User: A lone arginine sits on a strand at this site, among hydrophobic and acidic residues of a bacterial lipoyl-binding domain-containing protein. The binder is an antibody Fv.

Target: MSSAGQILVVVPDLGDSVTEATLTHWLAAVGTIVESGEAIAEVEAEKVNIEIPVDTRVRIDRHLVAEGDRVIIGAAIAEVTPVD

Starting design: VH: DVQLQESGPSLVKPSQTLSLTCSVTGDSVRRGQWSWIRKFPGNRLEYMGYVYVIQPPYYNPSLKSRISITRDTSKNQYYLDLNSVTTEDTATYYCANNLQDYWGQGTLVTVSA VL: DIVLTQSPATLSVTPGNSVSLSCRASQSVGDVFHWYQQKSHESPRLLIKYASTLESGIPSRFSGSGSGTDFTLSINSVETEDFGMYFCQQMNLLPWTFGGGTKLEIK

Co-folded model of the target and the binder:
């Protein structure tokens, strides 16, 4: 079985009129496996906390931004590898 | 090794839909990232969009709502549909995986009356 | 969109000499930045990912450096098989964008 290469998680559409947020917490540590539907990070936009999930099972390879950083929609925040 | 191969028409008339297929061997389109990239005359590359296993698909805003990228896991293929083409859509179209680790050979599509 | 500006547009070199190709981003892209080679009549080939990580199977005469906005691809002792187009790409912010390319040609 060939292993999938690394791919990027980006900040998704966060809802109406939200264009930027602060990454407040990493919920998944580097090296851990996250299941489909689980959140890997929490961002704060306009005093609302929003979780960023993954839609399939992945291993977290790297965090590309630090807690406290400003992020915008479409910004790369993590490297992950899909796993079976 | 992963191999990607584009197929589809080489000539499309303006206002029609350009439809291309990428056939994948050596990996499954149900996981990873599967993208379309085009190269215009003059060597300008444009990232068109992707279908993704971990997040919803992405389409470059430059293509407005003309683009759709879909996949068929039973055939291990993914597809580009580009609606309402003009001569400005003449380019070599590539499919590519993940961080563009592998690219197809490219297919030249000419949009001409 | 993040604009990547590659320079020079064309670089003529005698085989055996070393060269550096520049790519500058209009805003920081961290190290989420890649280099590709495209030889005549071939598809692009990934050379370097994340600014400096050499892809498996790529000769060690290729190297990459830089972070943020200024990136360099270096080729030590250019070989005749190295002539062709070189493109940079950022993947830090969607839409992901490419530079306009540098043509490496025989002097």
């Amino acid at each position: 079985m060939s292993s999938a290469g690394q791919i990027l998680v980006v900040v998704p559409d966060l809802g109406d009129s939200v264009t930027e947020a602060t990454l407040t917490h990493w919920l998944a540590a580097v090296g851990t496996i996250v299941e489909s539907g689980e959140a890997i990070a929490e961002v704060e936009a306009e005093k609302v906390n929003i979780e960023i999930p993954v839609d399939t099972r992945v291993r977290i390879d790297r965090h590309l931004v630090a807690e406290g950083d400003r992020v915008i929609i479409g910004a790369a925040i993590a490297e992950v590898t899909p796993v079976d | 090794d992963v191999q990607l191969q584009e197929s589809g028409p080489s000539l499309v008339k303006p206002s029609q839909t350009l439809s291309l297929t990428c056939s994948v061997t050596g990996d499954s389109v149900r996981r990873g990232q599967w993208s379309w990239i085009r190269k215009f005359p003059g060597n300008r590359l444009e990232y068109m969009g992707y279908v993704y296993v971990i997040q919803p698909p992405y389409y470059n805003p430059s293509l407005k709502s003309r683009i759709s990228i879909t996949r068929d896991t039973s055939k291990n293929q993914y597809y580009l549909d580009l609606n309402s083409v003009t001569t400005e859509d003449t380019a070599t179209y590539y499919c590519a995986n993940n961080l563009q680790d592998y690219w197809g050979q490219g297919t030249l599509v000419t949009v001409s009356a | 969109d993040i604009v990547l500006t590659q320079s020079p547009a064309t670089l003529s070199v005698t085989p055996g000499n070393s060269v550096s190709l520049s790519c500058r981003a209009s805003q920081s892209v961290g190290d989420v930045f890649h280099w590709y080679q495209q030889k005549s009549h071939e598809s692009p080939r990934l050379l370097i990912k994340y600014a400096s990580t050499l892809e498996s199977g790529i000769p060690s005469r290729f190297s990459g450096s830089g972070s943020g906005t200024d990136f360099t691809l270096s080729i030590n002792s250019v070989e005749t098989e190295d002539f062709g187009m070189y493109f940079c790409q950022q993947m830090n912010l969607l839409p992901w964008t490419f530079g306009g390319g540098t043509k490496l040609e025989i002097k």

How do they meet?

Advisor: The structures and binding effects described here all come from prediction, not measurement. Numbering runs sequentially along each chain, with no antibody scheme.

That arginine, target Arg62, forms a salt bridge with light-chain Asp31, while heavy-chain Arg31 pairs with target Asp84. The second and third heavy-chain loops cover the target from Gln6 to Val10, and the second also reaches Asp55 and Thr56. Light-chain Asn92 and Leu94 make backbone-to-backbone hydrogen bonds with target Ala76 and Gly74.

User: Does heavy-chain Ile54→Tyr/light-chain Leu93→Phe weaken or strengthen binding?

Advisor: It greatly weakens predicted binding. Heavy-chain Ile54 originally rests against target Ile7, Val9 and Thr56, and light-chain Leu93 against target Ile72, Gly74 and Ala75. Aromatic rings may crowd these surfaces, but the design has no reliable pose to confirm that.

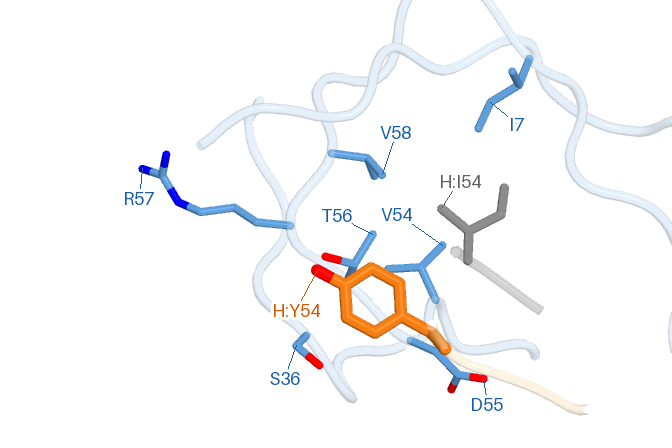
Heavy-chain Ile54→Tyr overlaid on the earlier pose near target Ile7, Asp55 and Thr56, with the old side chain gray, the new orange and the target blue. In every panel, a dashed line is a polar contact in that particular model; some don't hold up in repeat predictions, and the text doesn't count them.

User: Does heavy-chain Arg31→Phe/light-chain Asp31→Ser leave affinity intact?

Advisor: No, predicted affinity drops. The salt bridges to target Asp84 and Arg62 both disappear. The phenylalanine settles against target Pro82, but the serine finds no lasting partner. Losing charge pairing probably costs more than the new packing returns, though the two edits can't be separated.

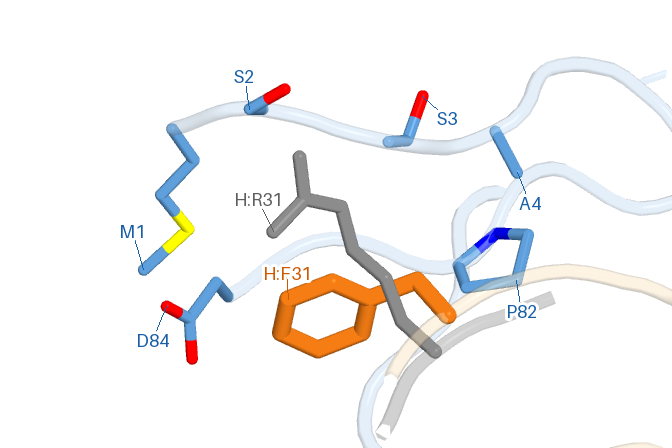
Heavy-chain Arg31→Phe beside target Pro82 and Asp84.

User: Is the binder improved by heavy-chain Tyr50→Ile?

Advisor: It appears so in the prediction, making this the best design so far. The tyrosine only grazes target Val10, and the isoleucine has no stable contact. Heavy-chain Asn98 gains target Gly5, while heavy-chain Tyr52 lets go of target Ile7 and Leu8. These contacts don't explain the gain.

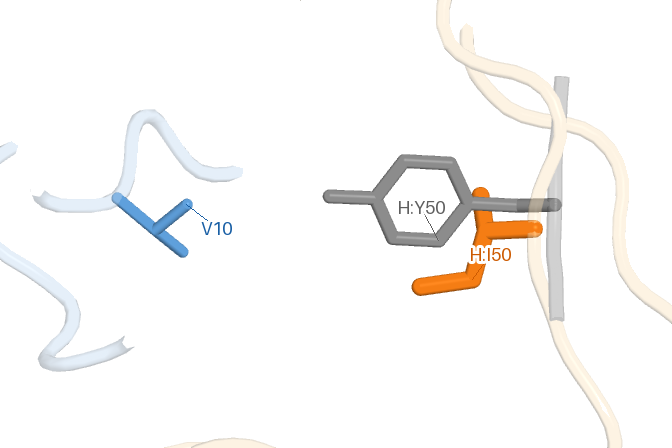
Heavy-chain Tyr50→Ile near target Val10.

User: On that background, does light-chain Gly30→Lys/Asn92→Phe leave binding unchanged?

Advisor: No, computed binding goes up, and both edits carry forward. Where glycine offered no side chain, lysine reaches target Val65 and forms a salt bridge with target Asp69. Phenylalanine keeps the backbone bond to target Ala76 and lays its ring against Val65 and Ala75. Either edit could help, since both suit a hydrophobic patch bordered by an acid.

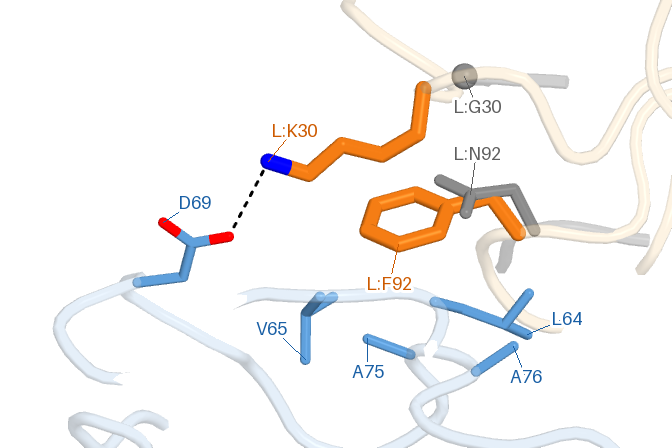
Light-chain Gly30→Lys/Asn92→Phe with target Val65, Asp69, Ala75 and Ala76.

User: Does heavy-chain Val29→Ile/Arg31→Tyr/Ile50→Tyr weaken or strengthen binding?

Advisor: It strengthens modelled binding and becomes the best design so far, with the original tyrosine back at heavy-chain position 50. Heavy-chain Tyr31 stays against target Pro82 but gives up the arginine's bridge to Asp84. The other two edited positions have no persistent target contact before or after. Heavy-chain Val2 and Asp27 now engage target Ala4 and Ser2, while the second heavy-chain loop sheds some packing. A better hold on the target's N-terminus may account for the gain, but no single edit can take credit.

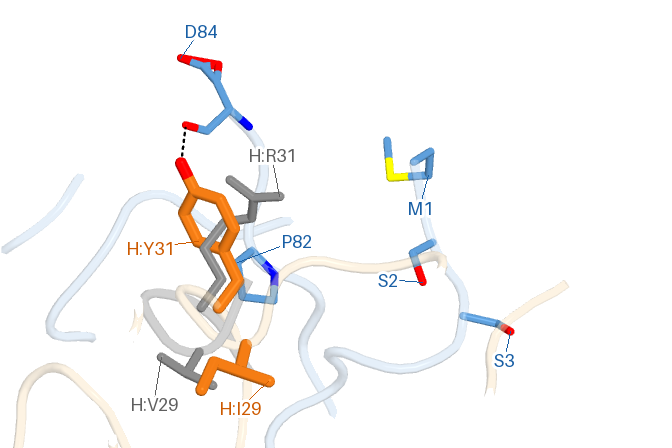
Heavy-chain Val29→Ile/Arg31→Tyr with target Ser2, Pro82 and Asp84.

User: Does heavy-chain Tyr31→Lys leave affinity intact?

Advisor: Yes, predicted affinity is about the same, and tyrosine stays. Lysine still touches target Pro82 and restores the bridge to Asp84, but heavy-chain Asp27 loses target Ser2. The changes may cancel, or the bridge may be worth little when water competes for both charges.

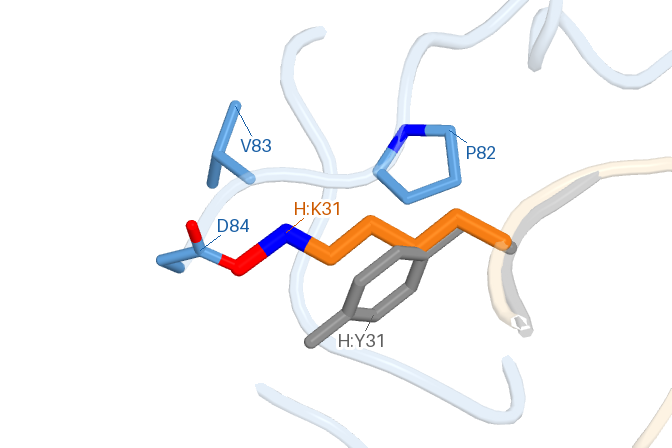
Heavy-chain Tyr31→Lys beside target Pro82, Val83 and Asp84.

User: Is the binder improved by heavy-chain Leu99→Glu/light-chain Phe92→Val?

Advisor: It appears not; computed binding worsens sharply. The leucine lies against target Gln6 and Glu79, whereas glutamate only brushes Gly5 and Gln6, perhaps repelled by Glu79. Valine preserves the backbone bond to target Ala76 but loses the ring's contacts with Val65 and Ala75. Both losses plausibly contribute.

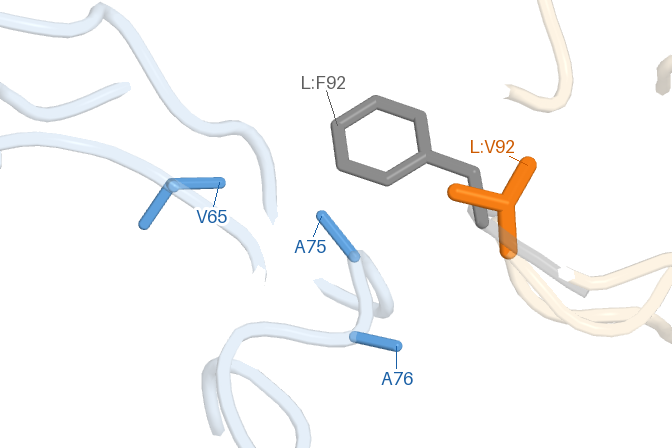
Light-chain Phe92→Val with target Val65, Ala75 and Ala76.

User: Does light-chain Phe92→Pro alone leave binding unchanged?

Advisor: No, predicted binding falls steeply. No dependable pose emerges, but chemistry suggests a reason. Proline removes the aromatic ring covering target Val65 and Ala75. It also lacks an amide hydrogen and constrains the loop, which could disrupt backbone pairing with target Ala76.

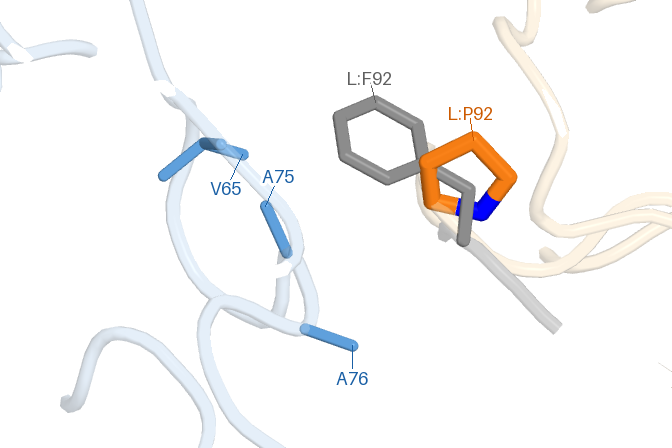
Light-chain Phe92→Pro with target Val65, Ala75 and Ala76.

User: Does heavy-chain Tyr31→Ser/light-chain Asp31→Pro weaken or strengthen binding?

Advisor: Binding is expected to be far weaker. Serine still meets target Pro82, but proline loses the aspartate's bridge to target Arg62 and may distort its loop. Hydrogen bonds from heavy-chain Asp27 and Gln33 also vanish. This is the second design to lose ground without light-chain Asp31, suggesting that its bridge matters, although both carry another edit.

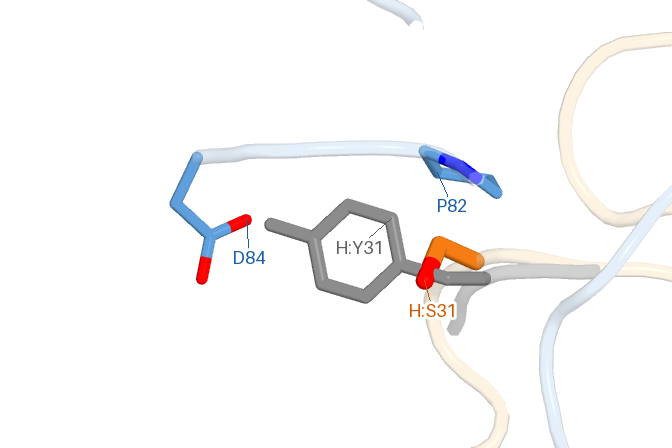
Heavy-chain Tyr31→Ser near target Pro82 and Asp84.

User: Does affinity stay intact with heavy-chain Asn97→Glu/Asn98→Trp?

Advisor: No, modelled affinity drops a long way. Glutamate still touches target Ala4 but lacks the asparagine's hydrogen bond to its backbone. Tryptophan turns glancing contacts into packing against target Gln6 and Glu79, yet heavy-chain Val2, Trp34 and Tyr102 all lose target Ala4. The larger pair may displace the target's N-terminal segment.

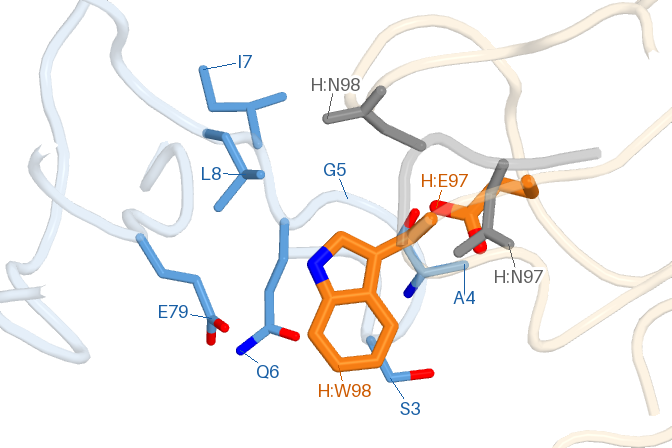
Heavy-chain Asn97→Glu/Asn98→Trp with target Ala4, Gln6 and Glu79.

User: Is the binder improved by heavy-chain Ile54→Tyr/heavy-chain Tyr102→Gly/light-chain Leu94→Ile?

Advisor: It appears not; predicted binding is much worse. The new tyrosine touches target Asp55 and Thr56, as its predecessor does. Glycine removes a ring from beside target Ala4. Light-chain Ile94 keeps the backbone bond to target Gly74 but misses Val10, possibly because it branches closer to the backbone than leucine. The lost packing is a likely cause.

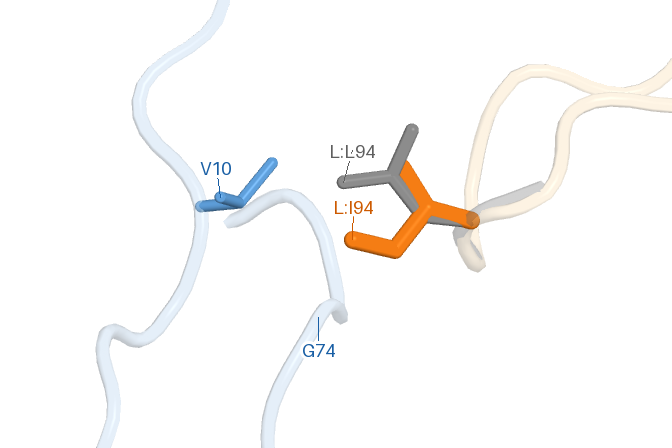
Light-chain Leu94→Ile with target Val10 and Gly74.

User: Does heavy-chain Asp27→Ser/heavy-chain Tyr31→Arg/light-chain Leu94→Tyr leave binding unchanged?

Advisor: No, computed binding goes down markedly. Serine loses the aspartate's hydrogen bond to target Ser2, and arginine trades contact with target Pro82 for a bridge to Asp84. Light-chain Tyr94 still reaches target Val10 but loses the backbone bond to Gly74, perhaps because its bulk shifts the loop. With several anchors disturbed, the blame can't be assigned.

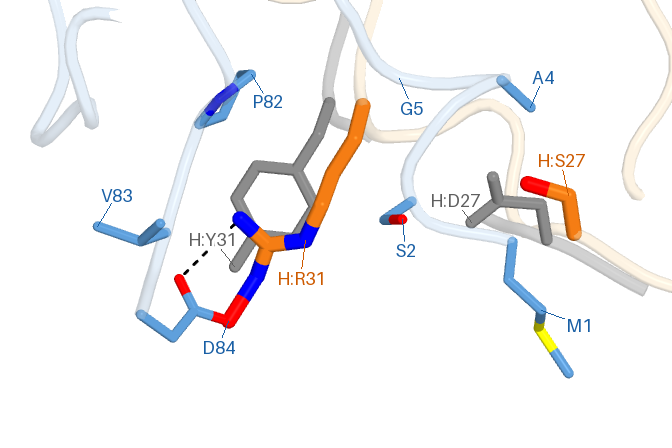
Heavy-chain Asp27→Ser/Tyr31→Arg with target Ser2, Ala4, Pro82 and Asp84.

User: Does heavy-chain Tyr31→Arg/light-chain Phe92→Gly weaken or strengthen binding?

Advisor: It weakens predicted binding. Arginine keeps target Pro82 and adds the Asp84 bridge, while heavy-chain Asp27 releases target Ser2. Glycine retains the backbone bond to target Ala76 but leaves Val65 and Ala75 without the ring. Lysine at heavy-chain position 31 makes the same trade as arginine with little effect, so the missing ring is the likelier cause.

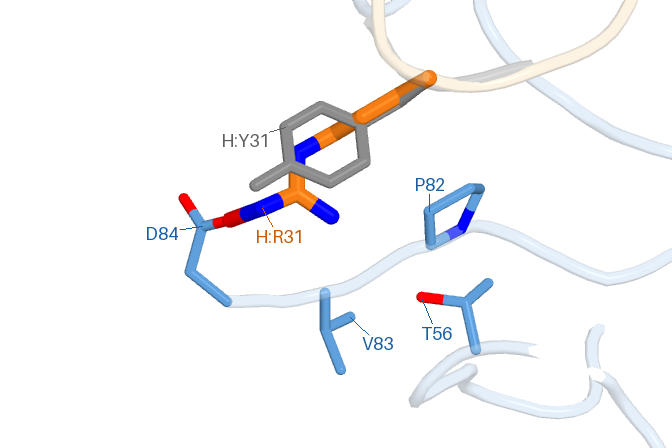
Heavy-chain Tyr31→Arg near target Thr56, Pro82 and Asp84.

User: Does light-chain Val32→Glu/Leu94→Phe leave affinity intact?

Advisor: No, expected affinity is far lower, and the pose is too uncertain to read. The valine normally touches target Leu64, so glutamate would put a charge by a hydrophobic side chain and near target Glu79. Phenylalanine might also crowd the leucine's place beside target Val10 and Gly74.

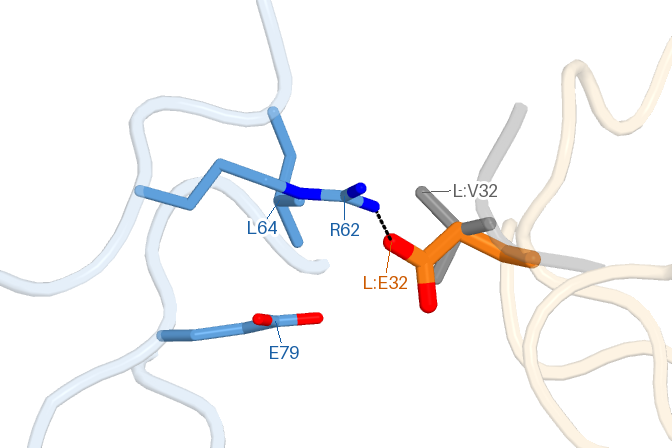
Light-chain Val32→Glu with target Arg62, Leu64 and Glu79.

User: Is the binder improved by heavy-chain Gln33→Phe/heavy-chain Tyr52→Arg/light-chain Val32→Thr?

Advisor: It appears not; modelled binding worsens greatly. Phenylalanine lies against target Ile7 and Leu8 but cannot replace the glutamine's hydrogen bond to the Leu8 backbone. Arginine loses the tyrosine's contact with target Ile7, and the more polar threonine scarcely reaches target Leu64. Contacts with target Ser2 and Ala4 also slip, so the cost may be shared.

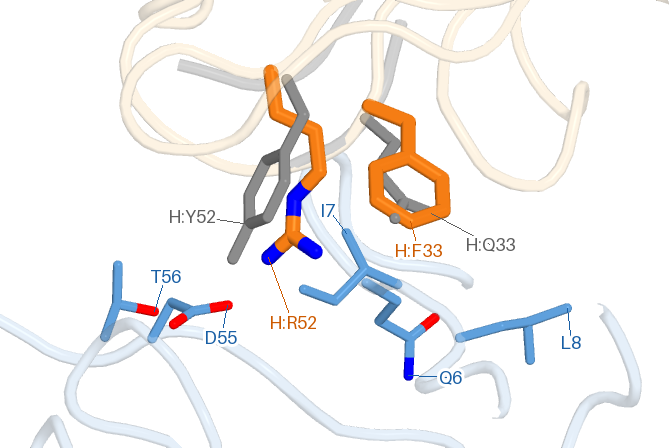
Heavy-chain Gln33→Phe/Tyr52→Arg with target Ile7, Leu8 and Thr56.

User: Does heavy-chain Gly32→Asn/light-chain Phe92→Gly leave binding unchanged?

Advisor: No, predicted binding drops severely. Light-chain Gly92 again keeps only its backbone bond. Asparagine adds a hydrogen bond to the backbone of target Ala4 and touches Gly5, but its neighbours suffer: heavy-chain Tyr31 loses target Pro82, and heavy-chain Gln33 loses its bond to target Leu8. The fall exceeds that of the earlier Gly92 design, hinting that asparagine fits poorly here.

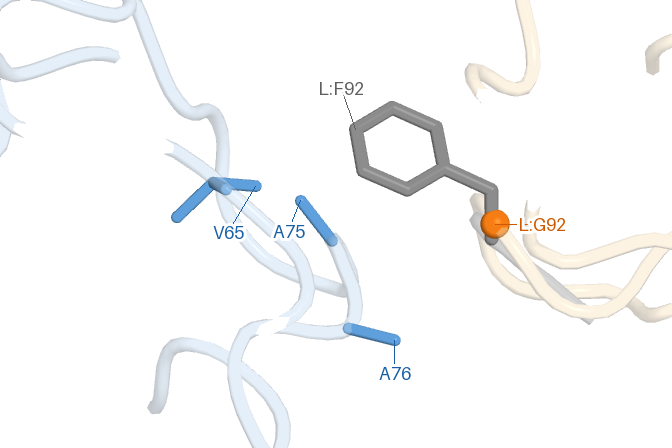
Light-chain Phe92→Gly with target Val65, Ala75 and Ala76.

User: Does heavy-chain Tyr52→Gln/Val53→Gly weaken or strengthen binding?

Advisor: It strengthens computed binding, and both edits are kept. Glutamine touches target Ile7 as the tyrosine does, and neither valine nor glycine holds a contact. Target Thr56 changes partners, from heavy-chain Ile54 to heavy-chain Tyr31. Smaller residues may let the loops settle more comfortably, but the contacts give no clear explanation.

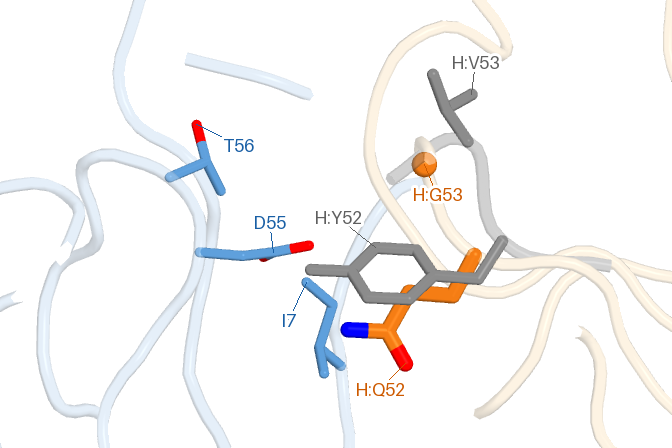
Heavy-chain Tyr52→Gln/Val53→Gly with target Ile7, Asp55 and Thr56.

User: Which design is best overall?

Advisor: That last one, which is predicted to bind far better than the start. It carries heavy-chain Val29→Ile/Arg31→Tyr/Tyr52→Gln/Val53→Gly and light-chain Gly30→Lys/Asn92→Phe, and its interface is modelled with confidence.

Final design: VH: DVQLQESGPSLVKPSQTLSLTCSVTGDSIRYGQWSWIRKFPGNRLEYMGYVQGIQPPYYNPSLKSRISITRDTSKNQYYLDLNSVTTEDTATYYCANNLQDYWGQGTLVTVSA VL: DIVLTQSPATLSVTPGNSVSLSCRASQSVKDVFHWYQQKSHESPRLLIKYASTLESGIPSRFSGSGSGTDFTLSINSVETEDFGMYFCQQMFLLPWTFGGGTKLEIK

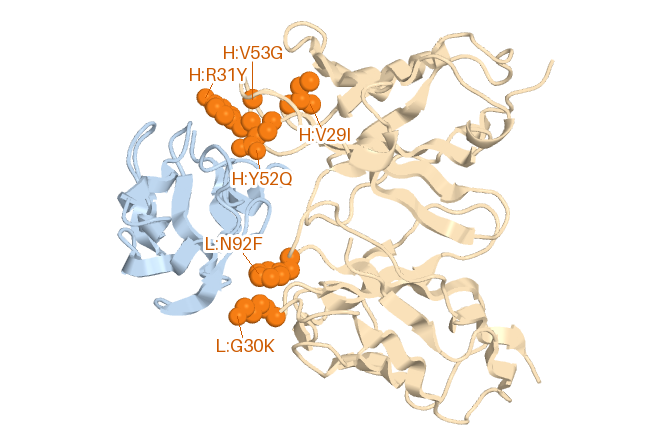
The final complex, with the target pale blue, the binder pale orange and side chains that differ from the start as orange spheres.

User: What does this target want from a binder?

Advisor: The predictions favor a light chain that pairs its backbone with target Gly74 and Ala76 and covers the nearby hydrophobic surface. That means an aromatic ring at light-chain position 92 for target Val65 and Ala75, leucines at light-chain positions 93 and 94, and a small nonpolar light-chain Val32 for target Leu64. Complementary charges complete the patch, with light-chain Lys30 facing target Asp69 and light-chain Asp31 facing target Arg62.

On the heavy chain, they favor polar side chains that hydrogen-bond to the target's N-terminal stretch, namely Asp27, Gln33 and Asn97, supported by packing from Leu99 and Tyr102. Heavy-chain position 31 accepts tyrosine or lysine against target Pro82, and a bridge to target Asp84 brings no evident advantage. Heavy-chain Gly32 and the Gln52 and Gly53 pair also suit the site.

The predictions argue most directly against proline at light-chain position 92. They also disfavor small residues there, aromatic rings at light-chain positions 93 and 94, glutamate near target Glu79, and extra bulk at heavy-chain positions 54, 97 and 98. Those warnings come from combined edits, so each is less certain on its own.